Designing an Antibody Fv Against a Macro Domain-Containing Protein

The target was a macro domain-containing protein from Thomasclavelia spiroformis.

Target sequence: MGFKIINGDITEIESDAIVNAANSYLRQGGGVCGAIFNKAGAKELQNECDQKGYCKPGEAIITKGYNLKAKYIIHAVGSDLS

Starting Fv, with VH and VL each numbered sequentially: VH: QVQLLESGAELARPGASVKLSCKASGYTFTSYQMQWVRQRPGQGLEWIGAIFPNHGVARYSQKFKGKATLTADTSSSTASMQLSSLASEDSAVYYCARRENGKFYWGQGTSVTVSS VL: DIQMTQSPSSLSASLGGKVTITCKANQDINDFLAWYQHKPGKGPRLLIYYADDLESGISSRFSGSGSGRDYSFSISNLEPEDAATYYCLQTFYIEITFGGGTKLEIK

Co-folded model of the target and the binder:
């Protein structure tokens, strides 16, 4: 099973889950992260994220998708190059 | 329901250190950031920093890096702040606050007085 | 650095009147703006969150509005117990920022 590159808006993809490139504090960022939060509903998504606490680099947490077509969001925090 | 019990008033000499505590109850301590804020006499509120108790990771305002050290003890649901190298300008009321839903739930404040 | 400019720094108003306080951010804070009442010897009291949501148990005499960078807070039908210092607080970023405060006197 490979991967697919899709030319489209990740906030409009109909799937079980989409992946957010998250920061360790699980706060709304810019770019794709910002678009995900705004489309999902920034206040409700941020509230669930805040209750997950700190997420280490290399780890991930899952939240509801709220107003996204995806059912869930996987918030993945990139690993450091250490 | 949510309660933050802050430690008692501190009187310190210049150059000393003090450790303030904030014991939390009525919620899951590890699920929420704990904030620290101060107010100097006649001044506004200043953010010092925050700690994430689930991992013990802290963030600091640039102004308070090297002045404040934040810790959390999950076994006692207690957040603590150590203030080092105290000076007269560190005389203030210090608050802890739990952050939830864009809201802060505040403690009553701890007075720190630095005098020679 | 996120800066919050709160105006005015002080004001005086009559019982039964109305006051408006403003807060301007130097960056978009996406409505993550709260208003607190602070009286000496007590912790700050939350009045308004997310720009315009009234906290449970707070009088509807308090209201908030605004978006983006520009926010307003109003108290109508002023009562003696409204004398306090009021602060805005942005909670959009990890590092939070308070406005400079507004001291309200009731004459």
């Amino acid at each position: 099973m490979g991967f697919k590159i899709i030319n489209g808006d990740i906030t409009e993809i109909e799937s079980d889950a989409i992946v957010n490139a998250a920061n360790s504090y699980l706060r709304q960022g810019g770019g794709v992260c910002g678009a995900i939060f705004n489309k999902a509903g920034a206040k409700e998504l941020q509230n669930e994220c805040d209750q997950k606490g700190y997420c280490k680099p290399g780890e991930a947490i899952i939240t509801k998708g709220y107003n996204l077509k995806a059912k869930y969001i996987i918030h993945a925090v990139g690993s450091d190059l250490s | 329901q949510v309660q933050l019990l802050e430690s008692g008033a501190e009187l310190a000499r210049p150059g000393a250190s003090v450790k303030l505590s904030c014991k939390a109850s009525g919620y899951t301590f590890t699920s929420y950031q704990m904030q620290w804020v101060r107010q100097r006499p006649g001044q506004g509120l200043e953010w010092i920093g925050a700690i994430f108790p689930n991992h013990g990771v802290a963030r600091y305002s640039q102004k308070f890096k090297g002045k404040a050290t934040l810790t959390a003890d999950t076994s006692s649901s207690t957040a603590s702040m150590q203030l080092s190298s105290l000076a007269s300008e560190d005389s203030a009321v210090y608050y802890c606050a739990r952050r939830e839903n864009g809201k802060f739930y505040w403690g009553q404040g701890t007075s720190v007085t630095v005098s020679s | 650095d996120i800066q919050m400019t709160q105006s005015p720094s002080s004001l005086s108003a009559s019982l039964g009147g109305k006051v408006t306080i403003t807060c301007k951010a130097n960056q978009d804070i996406n409505d993550f703006l709260a208003w607190y009442q602070h009286k000496p010897g007590k912790g700050p009291r939350l009045l308004i969150y997310y720009a315009d949501d009234l906290e449970s148990g707070i009088s509807s005499r308090f209201s908030g509005s605004g978006s983006g960078r520009d926010y307003s807070f109003s108290i109508s039908n002023l009562e003696p117990e409204d004398a306090a210092t009021y602060y805005c607080l942005q909670t959009f970023y990890i590092e939070i920022t308070f406005g400079g405060g507004t001291k309200l006197e009731i004459k």

Every structure and binding effect described here was computed rather than measured.

The first design combined VL D31E in CDR-L1 with VL I94E in CDR-L3, and predicted binding was greatly reduced. VL D31 had only grazed target K43, while VL I94 had rested against target Y25 and R27. The variant could not be placed reliably on the target, so the cause was unclear. The starting Fv remained the working design.

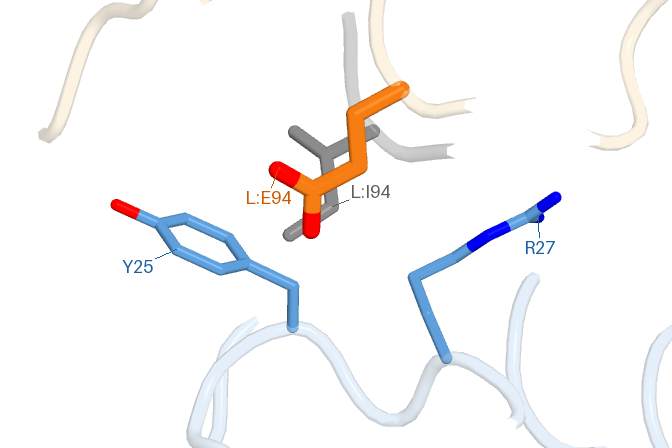
VL I94E near target Y25 and R27, with the old side chain gray, the new one orange and target residues blue. In every panel, a dashed line is a polar contact in that particular model; the text goes by what most predictions agree on, which may be fewer bonds.

Pairing VH R59L in CDR-H2 with VL Y50D in CDR-L2 was strongly disfavored by the calculation. VH R59 had lain against target Y25, and VL Y50 against target K43. Aspartate might seem a natural partner for lysine, but it lacks the broad ring on which a lysine's carbon chain can rest. No dependable pose emerged, and both changes were dropped.

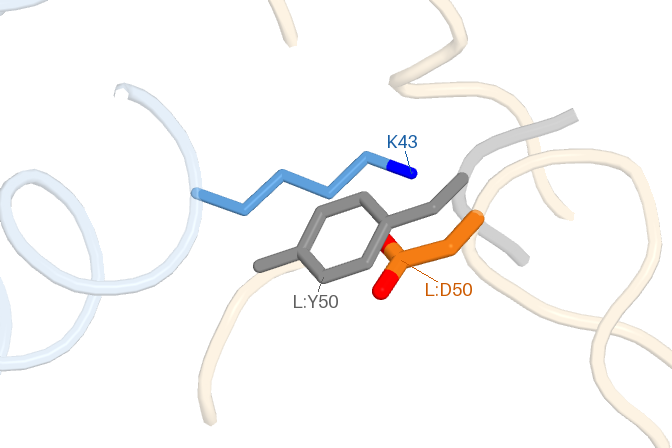
VL Y50D near target K43.

With VH R59Q and VL Y50Q, the design came out far behind in the prediction. Neutral, polar glutamines also failed to yield a credible pose and were discarded. The two attempts suggested that at least one original side chain supplied packing against target Y25 or K43 that smaller residues could not.

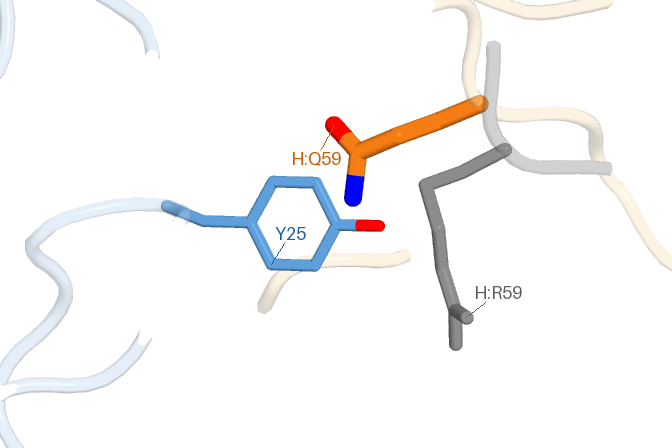
VH R59Q near target Y25.

The next design joined VH R99M in CDR-H3 to VL T91L, I94E and I96F in CDR-L3, and the modelled interface improved. VH R99 had placed a positive charge near target R27, whereas neutral methionine packed against target D50. VL F96 reached target R27, which isoleucine had not steadily touched. VL L91 kept the backbone hydrogen bond to that arginine, and VL E94 retained packing only with target Y25. Elsewhere, VL Y50 gained a hydrogen bond to target N47, while CDR-H2 loosened its hold on target Y25 and Y54.

Relieving repulsion and offering the arginine an aromatic ring plausibly helped, although no change was tested alone. All four entered the working design, including VL I94E, which had earlier been part of a failed pair.

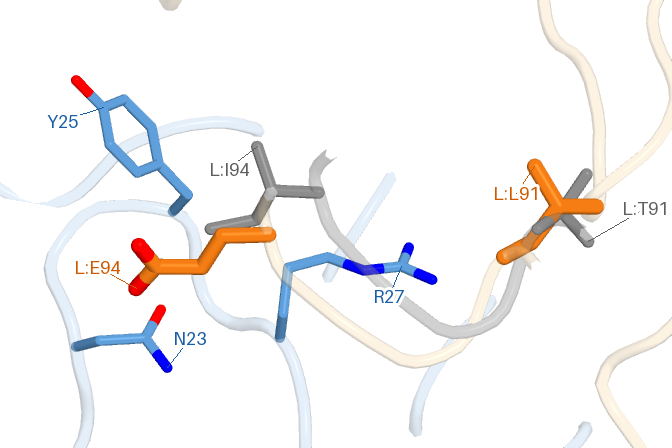
VL I94E and T91L with target N23, Y25 and R27.

VH N54R in CDR-H2, together with VL Y93G in CDR-L3, was predicted to improve binding. The asparagine had no steady contact in the working design, but the longer arginine hydrogen-bonded to the backbone of target Q51, near the end of a helix, where carbonyls are often free. VL Y93 had only brushed target R27; glycine bonded to it through the backbone, perhaps because the loop could settle differently. VH H55 also gained a bond to the backbone of target K52. Both changes were kept.

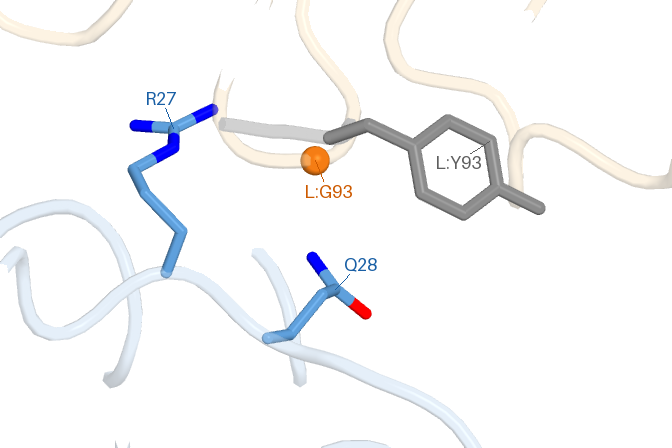
VL Y93G beside target R27 and Q28.

When VL N30Y in CDR-L1 was combined with VL F96K, the modelled interface deteriorated sharply. The small amide of VL N30 had hydrogen-bonded to target Q28 and N38, and VL F96 had packed against target R27. Tyrosine may have been too bulky, and lysine may have been repelled by the arginine, but there was no reliable pose to check either idea. Neither change was retained.

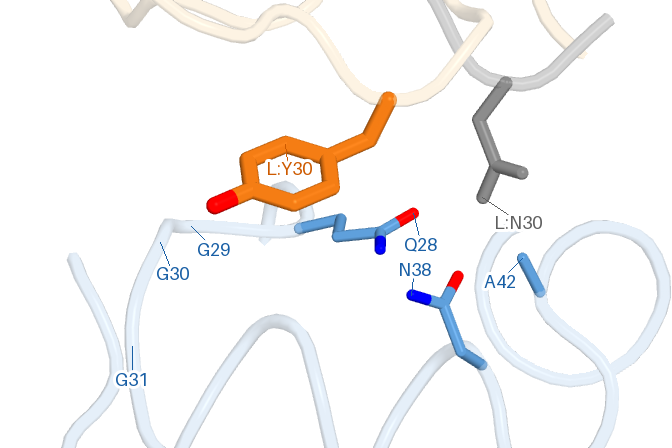
VL N30Y among target Q28, G29, N38 and A42.

Two phenylalanines were replaced in VL F32L and F92L, in CDR-L1 and CDR-L3, and predicted binding was reduced. The ring of VL F32 had spanned target Q28 and the helical residues A42, K43 and Q46, whereas leucine merely grazed Q28. VL L92 still packed against target Q28, so the lost helix coverage seemed the likelier cause. The working design stood.

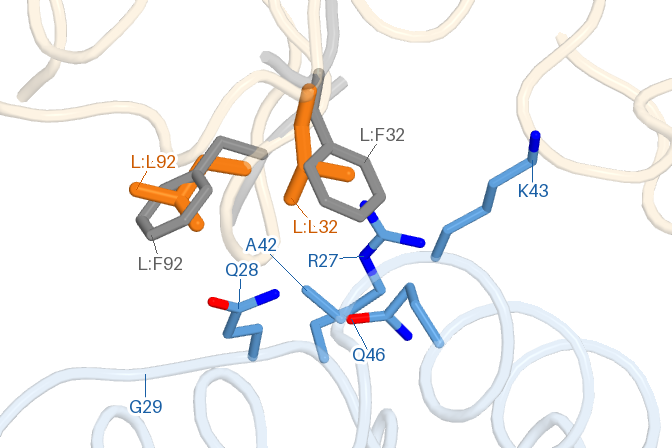
VL F32L and F92L facing target Q28, A42, K43 and Q46.

VL F92L was then paired with VH G102V in CDR-H3, leaving predicted binding essentially unchanged. Leucine again preserved the contact with target Q28. VH G102 had skimmed target N47, and valine added only glancing contacts with target R27 and D50. Neither change was adopted, but the result strengthened the inference that VL F32L had caused the preceding loss.

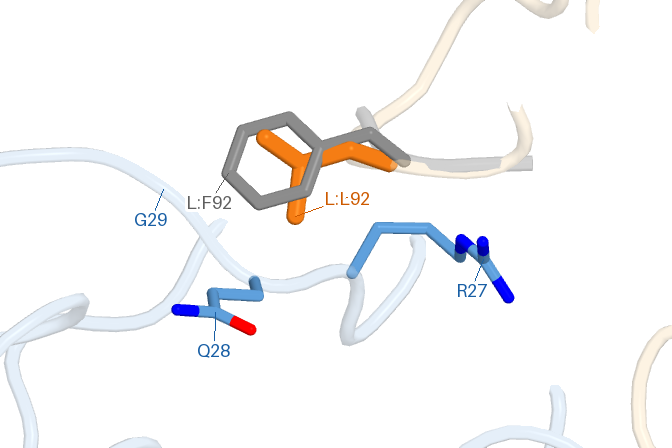
VL F92L beside target R27, Q28 and G29.

A design carrying VH R59Y, VH G102Y and VL G93Q fell far behind in the prediction. VH Y102 packed along target K43, Q46 and N47 and hydrogen-bonded to the helix backbone. VH Y59 kept the packing on target Y25 without placing a like charge near R27, and VL Q93 kept the backbone bond to R27. However, VH Q33, F52 and H55 lost contacts with target D50, Q51 and K52, respectively. The added bulk may have displaced VH from that stretch, and the changes were rejected despite their attractive local contacts.

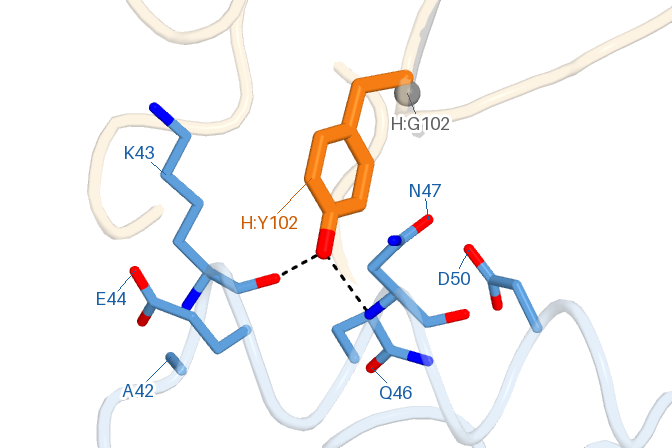
VH G102Y against target K43, Q46 and N47.

The combination of VH F52I in CDR-H2, VH N101D in CDR-H3 and VL E94H was favored by the calculation. VH F52 had covered target Q51, K52 and G53; isoleucine kept G53 and picked up Y25. Nearby, VH V57 packed against target Y25 and the backbone of VH A58 hydrogen-bonded to it, suggesting that the smaller residue let the loop fit around this tyrosine. VH D101 kept the packing on target N47 and added a hydrogen bond to Q51, whose amide suits a carboxylate partner.

There were costs: VL H94 gave up glutamate's contacts with target Y25 and R27, and VH H55, VL Y50 and VL G93 each lost a hydrogen bond. The three changes passed into the working design together.

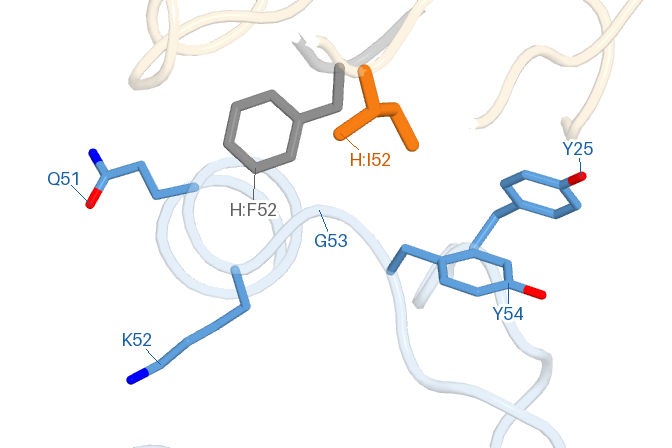
VH F52I with target Y25, Q51, K52 and G53.

VL F32Q, Y50L, D53E and F92I were together predicted to impair binding severely. VL Q32 only brushed target Q28 and A42, forfeiting the ring's broad coverage. In CDR-L2, VL E53 lost the salt bridge that aspartate had made with target K43, despite having the same charge. VL L50 and I92 still packed against target K43 and Q28, respectively, but VH lost contacts with target Y25 and D50. The set was discarded.

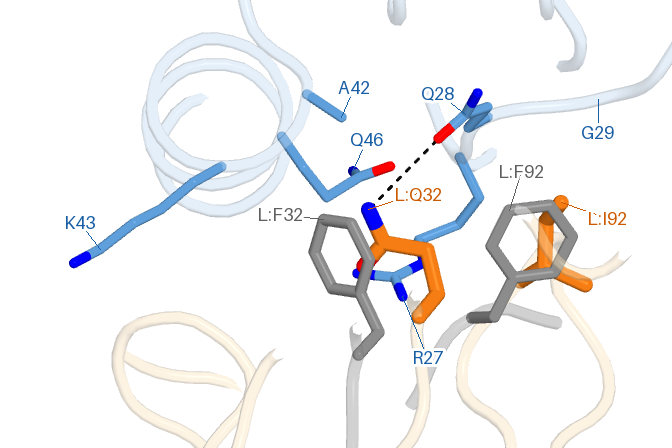
VL F32Q and F92I near target Q28, A42, K43 and Q46.

Introducing VH A58M in CDR-H2 with VL N30R and F96Y greatly reduced predicted binding. The original residues had provided a backbone bond to target Y25, hydrogen bonds to Q28 and N38, and packing against R27, respectively. Every replacement was larger, so crowding was possible, but no trustworthy pose was found. The working design was unaltered.

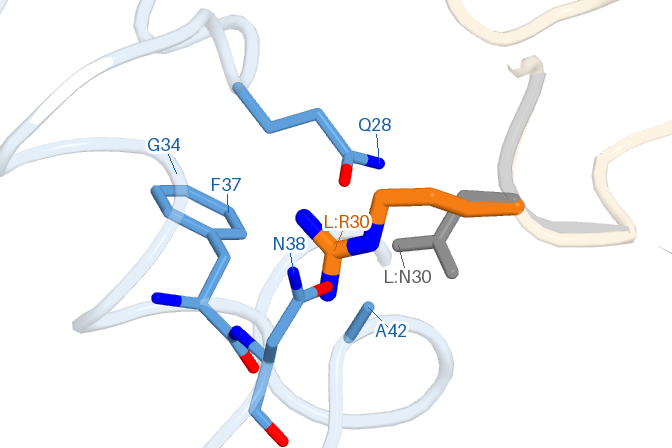
VL N30R, laid onto the earlier design's pose, near target Q28, F37 and N38.

With VH A58L, VL F32M and VL F92Y, the modelled interface deteriorated. VH L58 lost the backbone bond to target Y25, and VH I52 lost its packing there. VL M32 reached target A42 and K43 but no longer Q28 or Q46. VL Y92 kept its contact with target Q28 and added a hydrogen bond to the backbone of G29, apparently too little to compensate. None was carried forward.

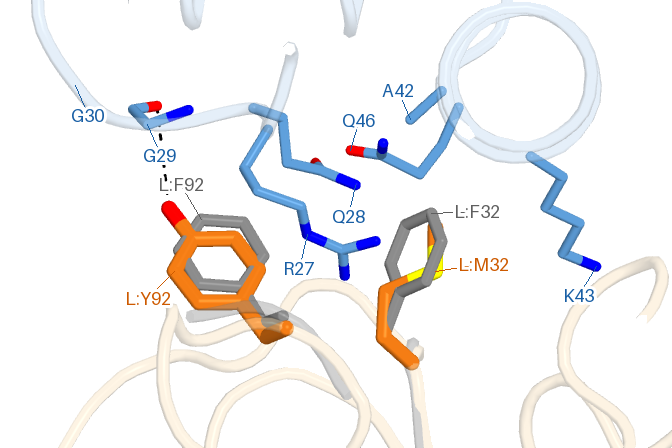
VL F32M and F92Y with target Q28, G29, A42 and K43.

The calculation disfavored VH D101S combined with VL F32V and Y50W. Serine lost the hydrogen bond to target Q51 and scarcely reached N47. VL V32 left the helix and only grazed target Q28. The larger VL W50 covered target A42 as well as K43, but evidently did not make up for these losses or for weaker VH packing on target Y25. All three were dropped.

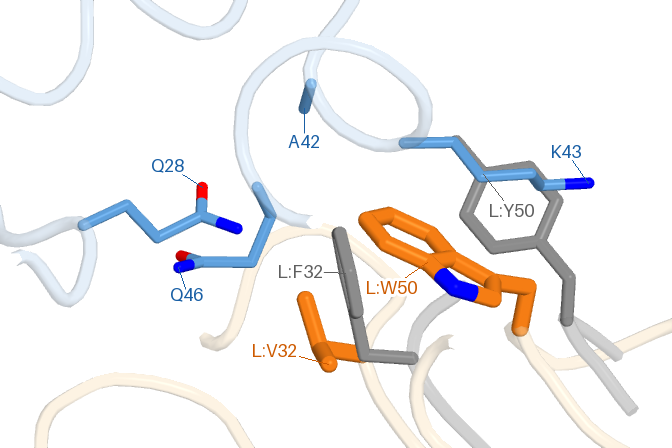
VL F32V and Y50W near target Q28, A42, K43 and Q46.

The reversion VH I52F, made with VH A58V and VL F96P, was strongly disfavored in the prediction. Phenylalanine returned to target Q51, K52 and G53, while packing on target Y25 by VH positions 52 and 57 disappeared, as did the backbone bond from position 58. VL P96 made no steady contact with target R27. Weakening the hold on both loop residues probably explained the loss, and the working design was retained.

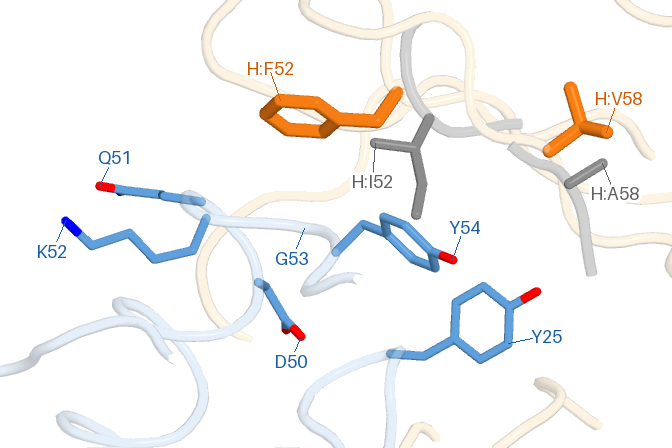
VH I52F and A58V with target Y25, Q51, K52 and G53.

VL D31E and H94E left predicted binding about the same. Neither original residue had a steady contact, whereas VL E31 formed a salt bridge with target K43, and VL E94 hydrogen-bonded to target N23 and packed against R27. These gains did not explain the flat result, and the changes were not adopted. The same two glutamates had fared very badly in the starting Fv, so their effect depended on the surrounding sequence.

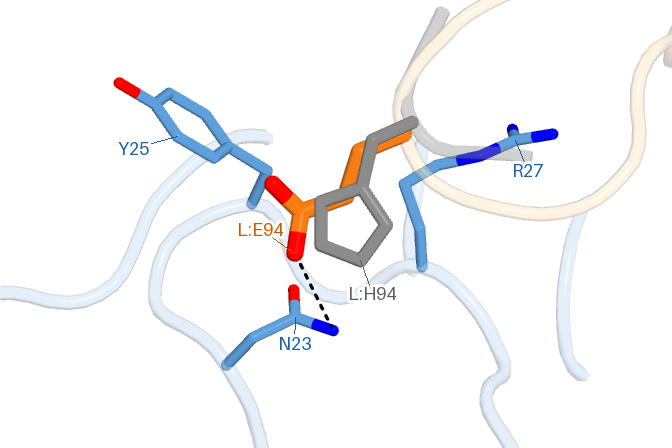
VL H94E with target N23, Y25 and R27.

The best design therefore carried VH F52I, N54R, R99M and N101D with VL T91L, Y93G, I94H and I96F. It came out far ahead of the start in the prediction, with a confidently modelled interface.

Best design: VH: QVQLLESGAELARPGASVKLSCKASGYTFTSYQMQWVRQRPGQGLEWIGAIIPRHGVARYSQKFKGKATLTADTSSSTASMQLSSLASEDSAVYYCARMEDGKFYWGQGTSVTVSS VL: DIQMTQSPSSLSASLGGKVTITCKANQDINDFLAWYQHKPGKGPRLLIYYADDLESGISSRFSGSGSGRDYSFSISNLEPEDAATYYCLQLFGHEFTFGGGTKLEIK

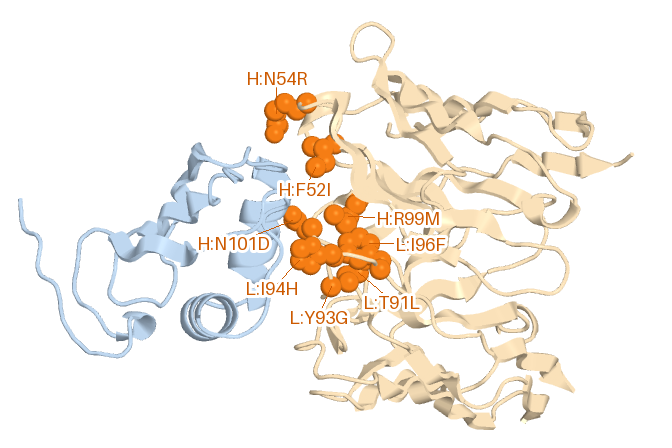
The whole final complex, with the target pale blue, the binder pale orange and side chains that differ from the start as orange spheres.

The predictions favored a binder that held both the target's Y25–Q28 loop and its neighboring helical surface. Around target Y25, they favored compact hydrophobic residues at VH 52 and 57, a small alanine at VH 58 and the long arginine at VH 59. Near target R27, they favored phenylalanine at VL 96, a backbone bond from VL 91 and neutral methionine at VH 99, which packed against target D50. Target Q51 was served by an acceptor at VH D101 and a long donor at VH R54. The remaining helical surface suited a small amide at VL N30, rings at VL F32 and Y50, and a short acid at VL D53 for target K43. VL 92 and 94 appeared more tolerant.

The calculation disfavored designs that removed the VL 32 ring, replaced VL Y50, VL F96 or VH R59, enlarged VL N30 or VH A58, or put a bulky ring at VH 102. Because changes always came in groups, these preferences were inferences, best supported at VL 32. New contacts brought no predicted benefit when the same design gave up the broad packing there.